# Mutating a nanobody against a putative metal-sulfur cluster biosynthetic enzyme

The target is a putative metal-sulfur cluster biosynthetic enzyme from *Desulfomonile tiedjei*.

Target sequence: MSRRDELEQVLSQIIDPETGLSIVRMEIIHDLAEHDGKVSLVFRPSSPVCPMAYSLANAIKQKIGSIEWVDSVTINVENFVRADHLQSLLNG

Starting nanobody, numbered sequentially along the chain: QVQLQESGGGLVQPGGSLRLSCSASGSSISDYVLGWYRQALGKQRELVANIFSDGYINYIDSVKGRFTISRDNAKNMVYLQMNSLKPEDTAVYFCNALPIELTPNYPAKFYWGQGTQVTVSS

Every statement about binding here rests on computed assessments of predicted structures, with nothing measured.

## 1. Candidate L102A

Note on L102A: predicted binding goes down sharply. In the starting design, which is the first baseline, L102 of the binder's CDR3 rests against target N58, L89 and L90. With alanine, the binder cannot be placed reliably on the target. A methyl group is probably too short to reach the two target leucines, and L102 stays.

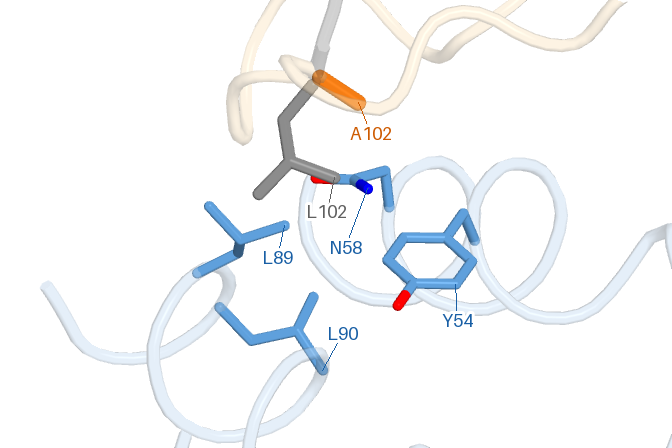
L102A near target Y54, N58, L89 and L90, with the old side chain in gray, the new one in orange and target residues in blue. These views use one predicted model apiece and draw its polar contacts as dashes; the text goes by what most predictions agree on, which may be fewer bonds.

## 2. Candidate V33T

After V33T, the binder is predicted to hold the target about as tightly as the baseline does. This CDR1 position sits against target P51 as either valine or threonine, which suggests that their shared branched shape is enough. Binder F52 gains a contact with target P51, and binder N58 with target V49, without evident benefit. V33 is retained.

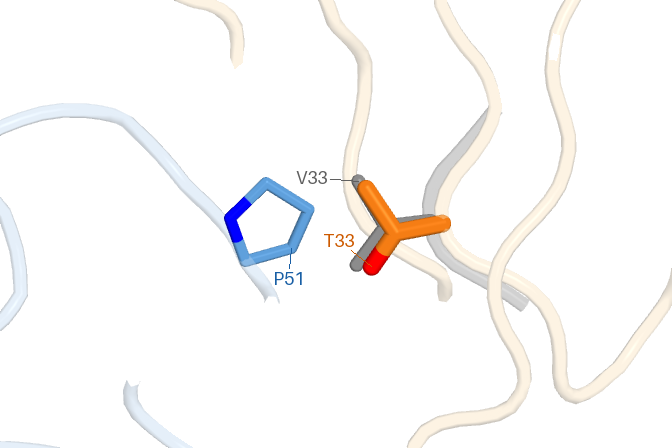
V33T beside target P51.

## 3. Candidate D54Q

Bearing the D54Q mutation, the binder is expected to bind much less strongly. D54, in CDR2, forms a salt bridge with target R82, whereas the glutamine candidate has no dependable bound structure. Glutamine can form hydrogen bonds but is neutral, so the missing negative charge is a likely cause. The baseline keeps D54.

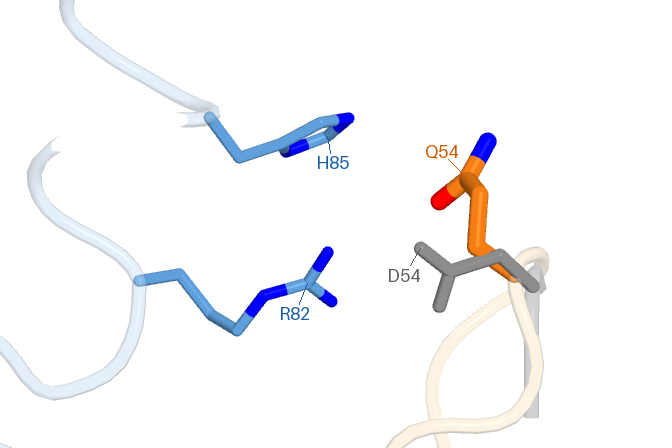
D54Q laid onto the earlier design's pose, with target R82 and H85.

## 4. Candidate T103S

With T103S, predicted binding stays put. This CDR3 residue makes a backbone hydrogen bond to target N58 both before and after the mutation, so threonine's methyl group appears dispensable. Binder A108 also comes into contact with target S55, but the candidate offers no clear advantage and is not carried forward.

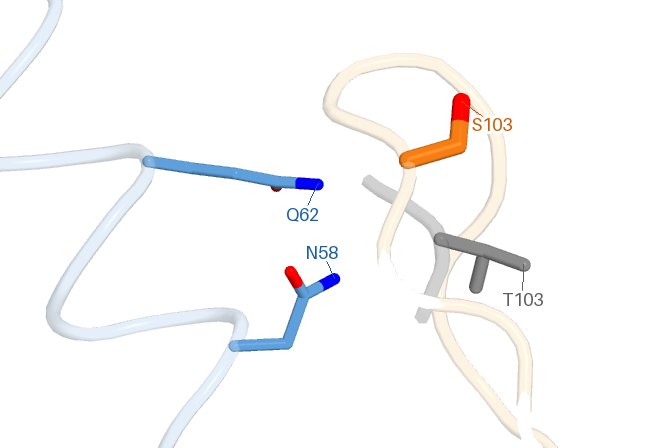
T103S with target N58 and Q62.

## 5. Candidate F52L

After F52L, the modelled hold on the target is far looser than the baseline's. The ring of F52, in CDR2, lies against target Y54 and R82, and with leucine no convincing complex emerges. Leucine is hydrophobic too, but lacks the flat face that suits tyrosine and arginine neighbours, which may explain the loss. It is set aside.

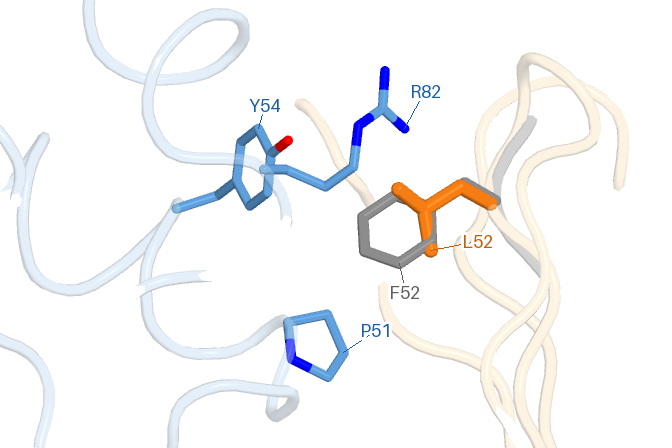
F52L superimposed on the earlier design's pose, with target P51, Y54 and R82.

## 6. Candidate F52I

Bearing F52I, the binder is predicted to bind far less strongly. Isoleucine replaces the same ring against target Y54 and R82, and the binder's placement again becomes uncertain. Two differently branched aliphatic residues fare alike, suggesting that hydrophobicity alone is insufficient here. The baseline is unchanged.

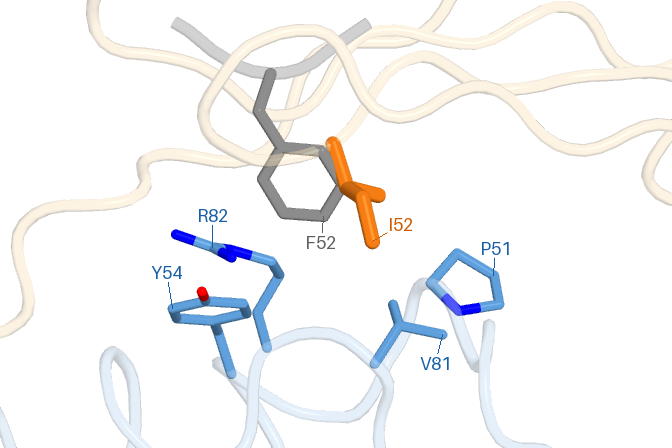
F52I among target P51, Y54, V81 and R82.

## 7. Candidate F52Y

Note on F52Y: predicted binding goes up. Tyrosine keeps phenylalanine's contacts with target Y54 and R82, consistent with a need for an aromatic ring. Its hydroxyl may suit these partly polar surroundings, but no new hydrogen bond appears at this position to explain the gain. F52Y is carried forward as the new baseline.

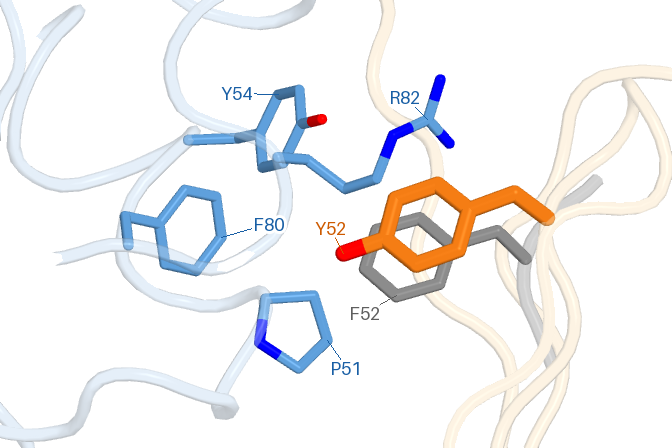
F52Y among target P51, Y54, F80 and R82.

## 8. Candidate E101S

After E101S, the binder is expected to hold on about as tightly as the F52Y baseline. E101, in CDR3, has no consistent partner on the target, and serine only grazes target N58. Binder Y106 gains a contact with target S55. The side chain at 101 seems to contribute little, and the mutation is not kept.

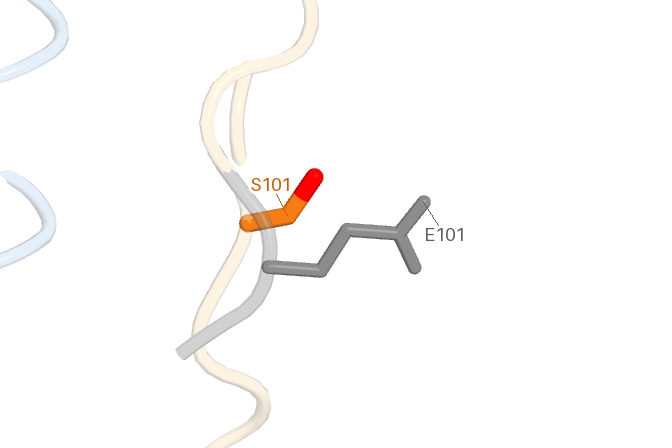
E101S, with no target residue close enough to be drawn.

## 9. Candidate D54L

Carrying D54L, the binder has a much lower predicted affinity. Leucine resembles aspartate in outline but cannot form its salt bridge with target R82, and no trustworthy binding arrangement is found. As with glutamine, the loss of charge is the simplest reading. D54 remains.

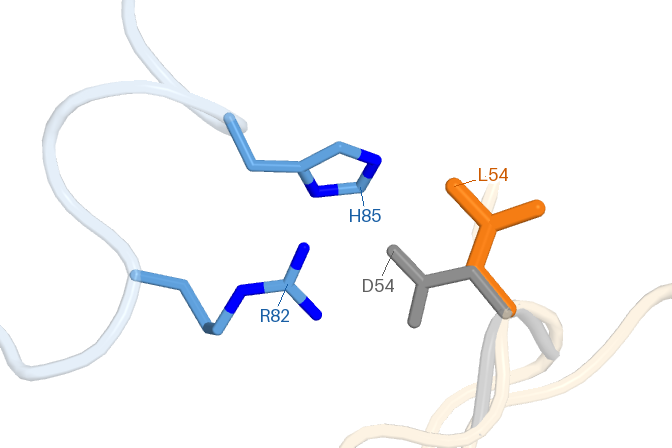
D54L laid onto the earlier design's pose, with target R82 and H85.

## 10. Candidate Y56F

With Y56F, computed binding stays about level. In the baseline, Y56 of CDR2 hydrogen-bonds to the backbone of target V81 and leans on target R82. Phenylalanine gives up that bond but touches both residues. Binder T103 also loses its backbone hydrogen bond to target N58, and binder F110 its contact with target C50. The ring seems sufficient in this setting, but with nothing gained, Y56 stays.

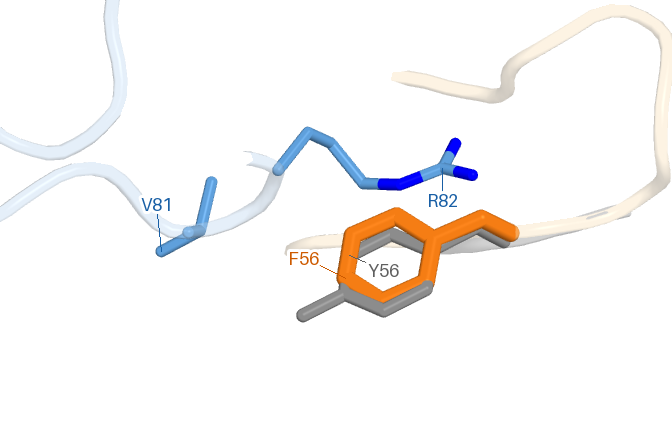
Y56F beside target V81 and R82.

## 11. Candidate Y56R

After Y56R, the binder is predicted to hold on far more loosely than the baseline. Where tyrosine engages target V81 and R82, arginine leaves the complex without a well-defined geometry. It removes the aromatic ring and brings a positive charge near target R82, and either change could be responsible. The mutation is dropped.

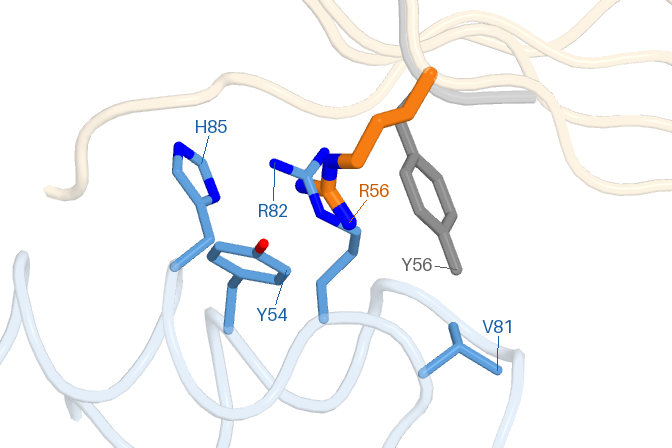
Y56R superimposed on the earlier design's pose, with target Y54, V81, R82 and H85.

## 12. Candidate D54G

Bearing D54G, the binder is expected to bind much more weakly. Glycine removes the side chain that pairs with target R82, and the binder again lacks a reliable placement. Glutamine, leucine and glycine differ widely but are all uncharged, which strengthens the inference that the salt bridge matters. D54 is retained.

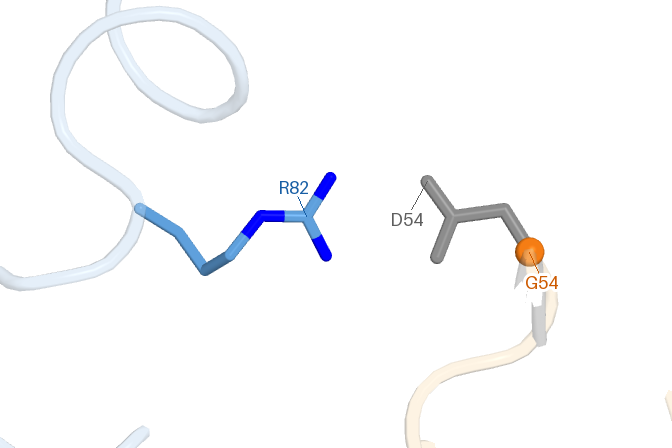
D54G laid onto the earlier design's pose, with target R82.

## 13. Candidate P104A

Note on P104A: predicted binding rises. P104, in CDR3, only brushes target Q62, whereas A104 makes a backbone hydrogen bond to target N58. Its neighbours adjust as well: binder E101 and L102 gain backbone hydrogen bonds to target N58 and Q62, respectively, and binder N105 settles against target Q62. In exchange, binder L102 leaves target L90, and binder T103 loses its backbone bond to target N58.

Proline restricts the backbone and has no amide hydrogen to donate. Alanine relaxes the restriction and supplies that hydrogen, plausibly letting the loop fit the target helix better. The baseline now carries F52Y and P104A.

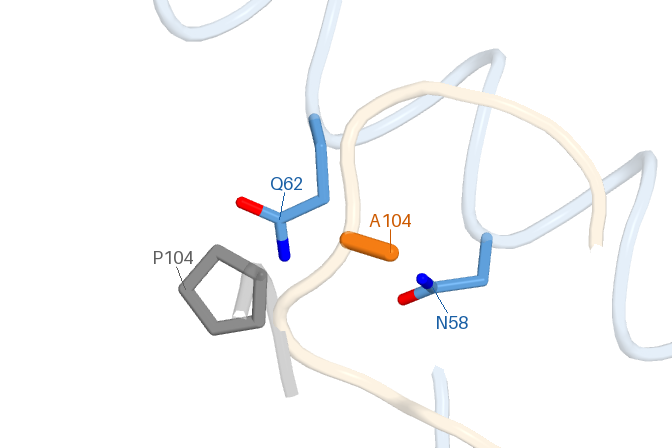
P104A with target N58 and Q62.

## 14. Candidate F110Y

After F110Y, the modelled grip is far looser than that of the new baseline. F110, in CDR3, nestles among target E18, C50, P51 and M52. Tyrosine keeps only C50 and M52, though it adds a hydrogen bond to the M52 backbone.

Elsewhere, binder L102 regains target L90 and binder Y106 meets target I14 and S55, but the backbone bonds from binder E101 to target N58 and binder L102 to target Q62 disappear, as does the contact of binder N105 with Q62. Accommodating the hydroxyl may displace the loop at a cost that one new bond cannot repay. F110 stays.

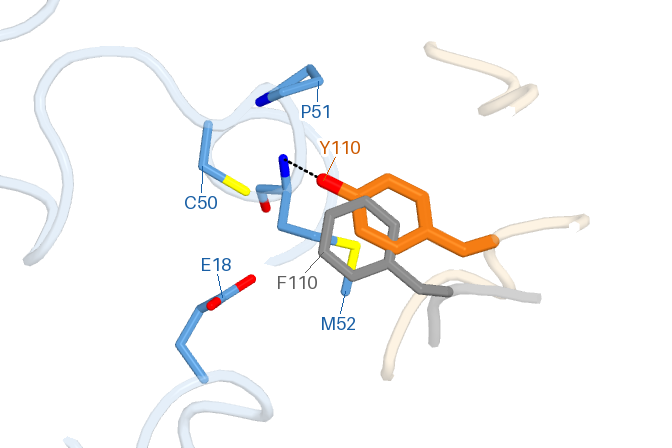
F110Y among target E18, C50, P51 and M52.

## 15. Candidate Y56F with A104 present

Bearing Y56F on this baseline, the binder is predicted to bind far less strongly. Either ring rests on target R82, but hydrogen bonds vanish elsewhere: that of binder N50 to the backbone of target V49, and the backbone bonds of binder E101 and L102 to target N58 and Q62. The local contacts do not explain these distant losses. A mutation that is neutral before P104A is costly after it, so tolerance need not transfer between baselines. Y56 is kept.

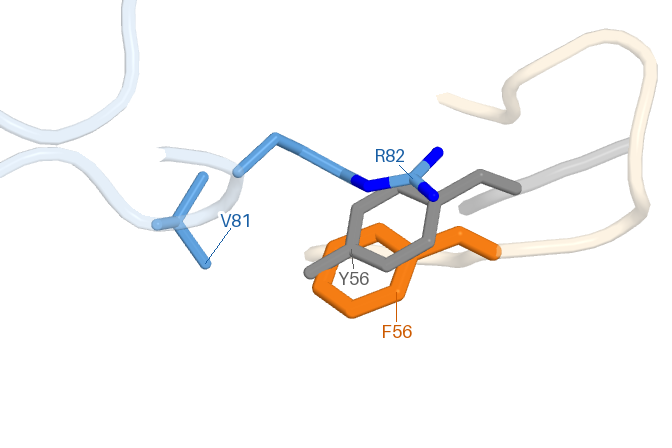
Y56F next to target V81 and R82.

## 16. Candidate T103G

With T103G, predicted binding goes down. In this baseline, binder T103 makes only glancing contact with target N58 and Q62. Glycine forms a backbone hydrogen bond to N58, but binder E101 loses its own bond to that residue, and target Q62 loses both its bond with binder L102 and its contact with binder N105. Serine is tolerated here, albeit on an earlier baseline, so glycine's extra flexibility may be what unsettles the loop. T103 remains.

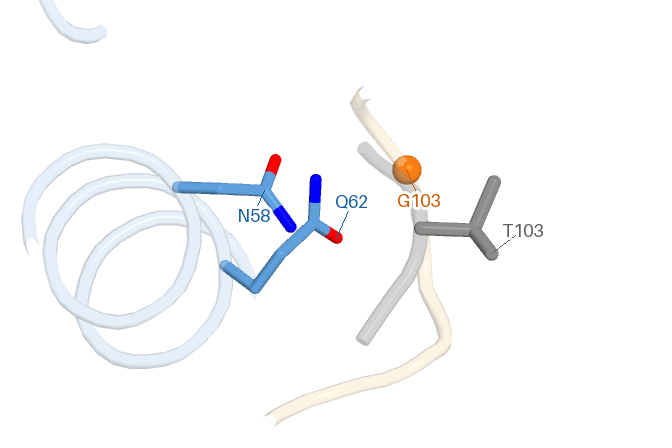
T103G with target N58 and Q62.

## 17. Candidate N105D

After N105D, the binder is expected to hold on more loosely than the baseline. N105, in CDR3, lies against target Q62 and K63. Aspartate could in principle pair with that lysine, yet it makes no lasting target contact. Backbone bonds from binder E101 and A104 to target N58, and from binder L102 to target Q62, are lost, while bonds from binder Y56 to target V81 and binder T103 to target N58 return. The charged residue seems to favor a less effective loop arrangement, and N105 is retained.

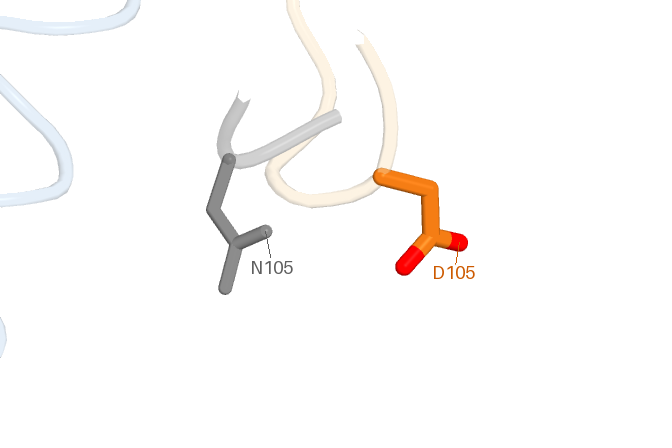
N105D with the old binder laid onto the new pose and no target residue close enough to be drawn.

## The resulting design

The best design overall carries F52Y and P104A. Its predicted binding is far better than that of the start, and its modelled interface is of moderate confidence.

Final sequence: QVQLQESGGGLVQPGGSLRLSCSASGSSISDYVLGWYRQALGKQRELVANIYSDGYINYIDSVKGRFTISRDNAKNMVYLQMNSLKPEDTAVYFCNALPIELTANYPAKFYWGQGTQVTVSS

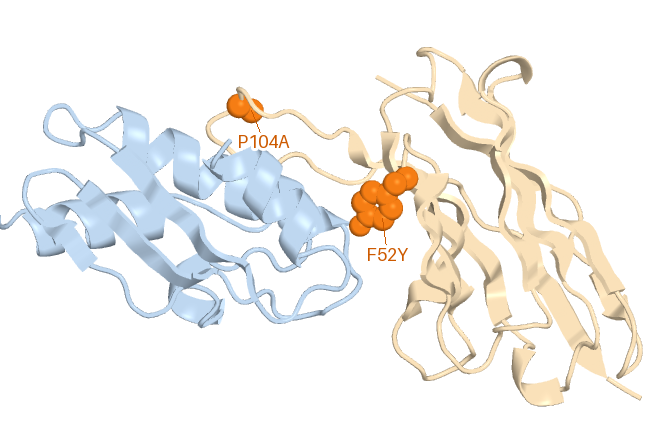
The whole final complex, with the target in pale blue, the binder in pale orange and the side chains that differ from the start as orange spheres.

## What this target wants from a binder

Around target R82, the predictions favor a negative charge flanked by aromatic rings in CDR2: aspartate at binder position 54 and tyrosines at 52 and 56. They disfavor neutral replacements at 54, aliphatic residues at 52 and arginine at 56. With A104 present, even phenylalanine at 56 is costly.

At target V49 to M52, the modelled interface is largely hydrophobic, using binder V33, L47, L98 and F110, with a hydrogen bond from binder N50. Position 33 accepts threonine, but 110 strongly prefers phenylalanine to tyrosine. The other positions in this patch are untested, as is binder P107, which covers target I14, P17, L56 and A59.

Along the target helix bearing N58 and Q62, the predictions favor a CDR3 that hydrogen-bonds through its backbone, with alanine at 104 and a leucine at 102 that reaches target L89. They weigh against alanine at 102, glycine at 103, proline at 104 and aspartate at 105. In this loop they reward preserving the whole set of backbone bonds over adding any single contact.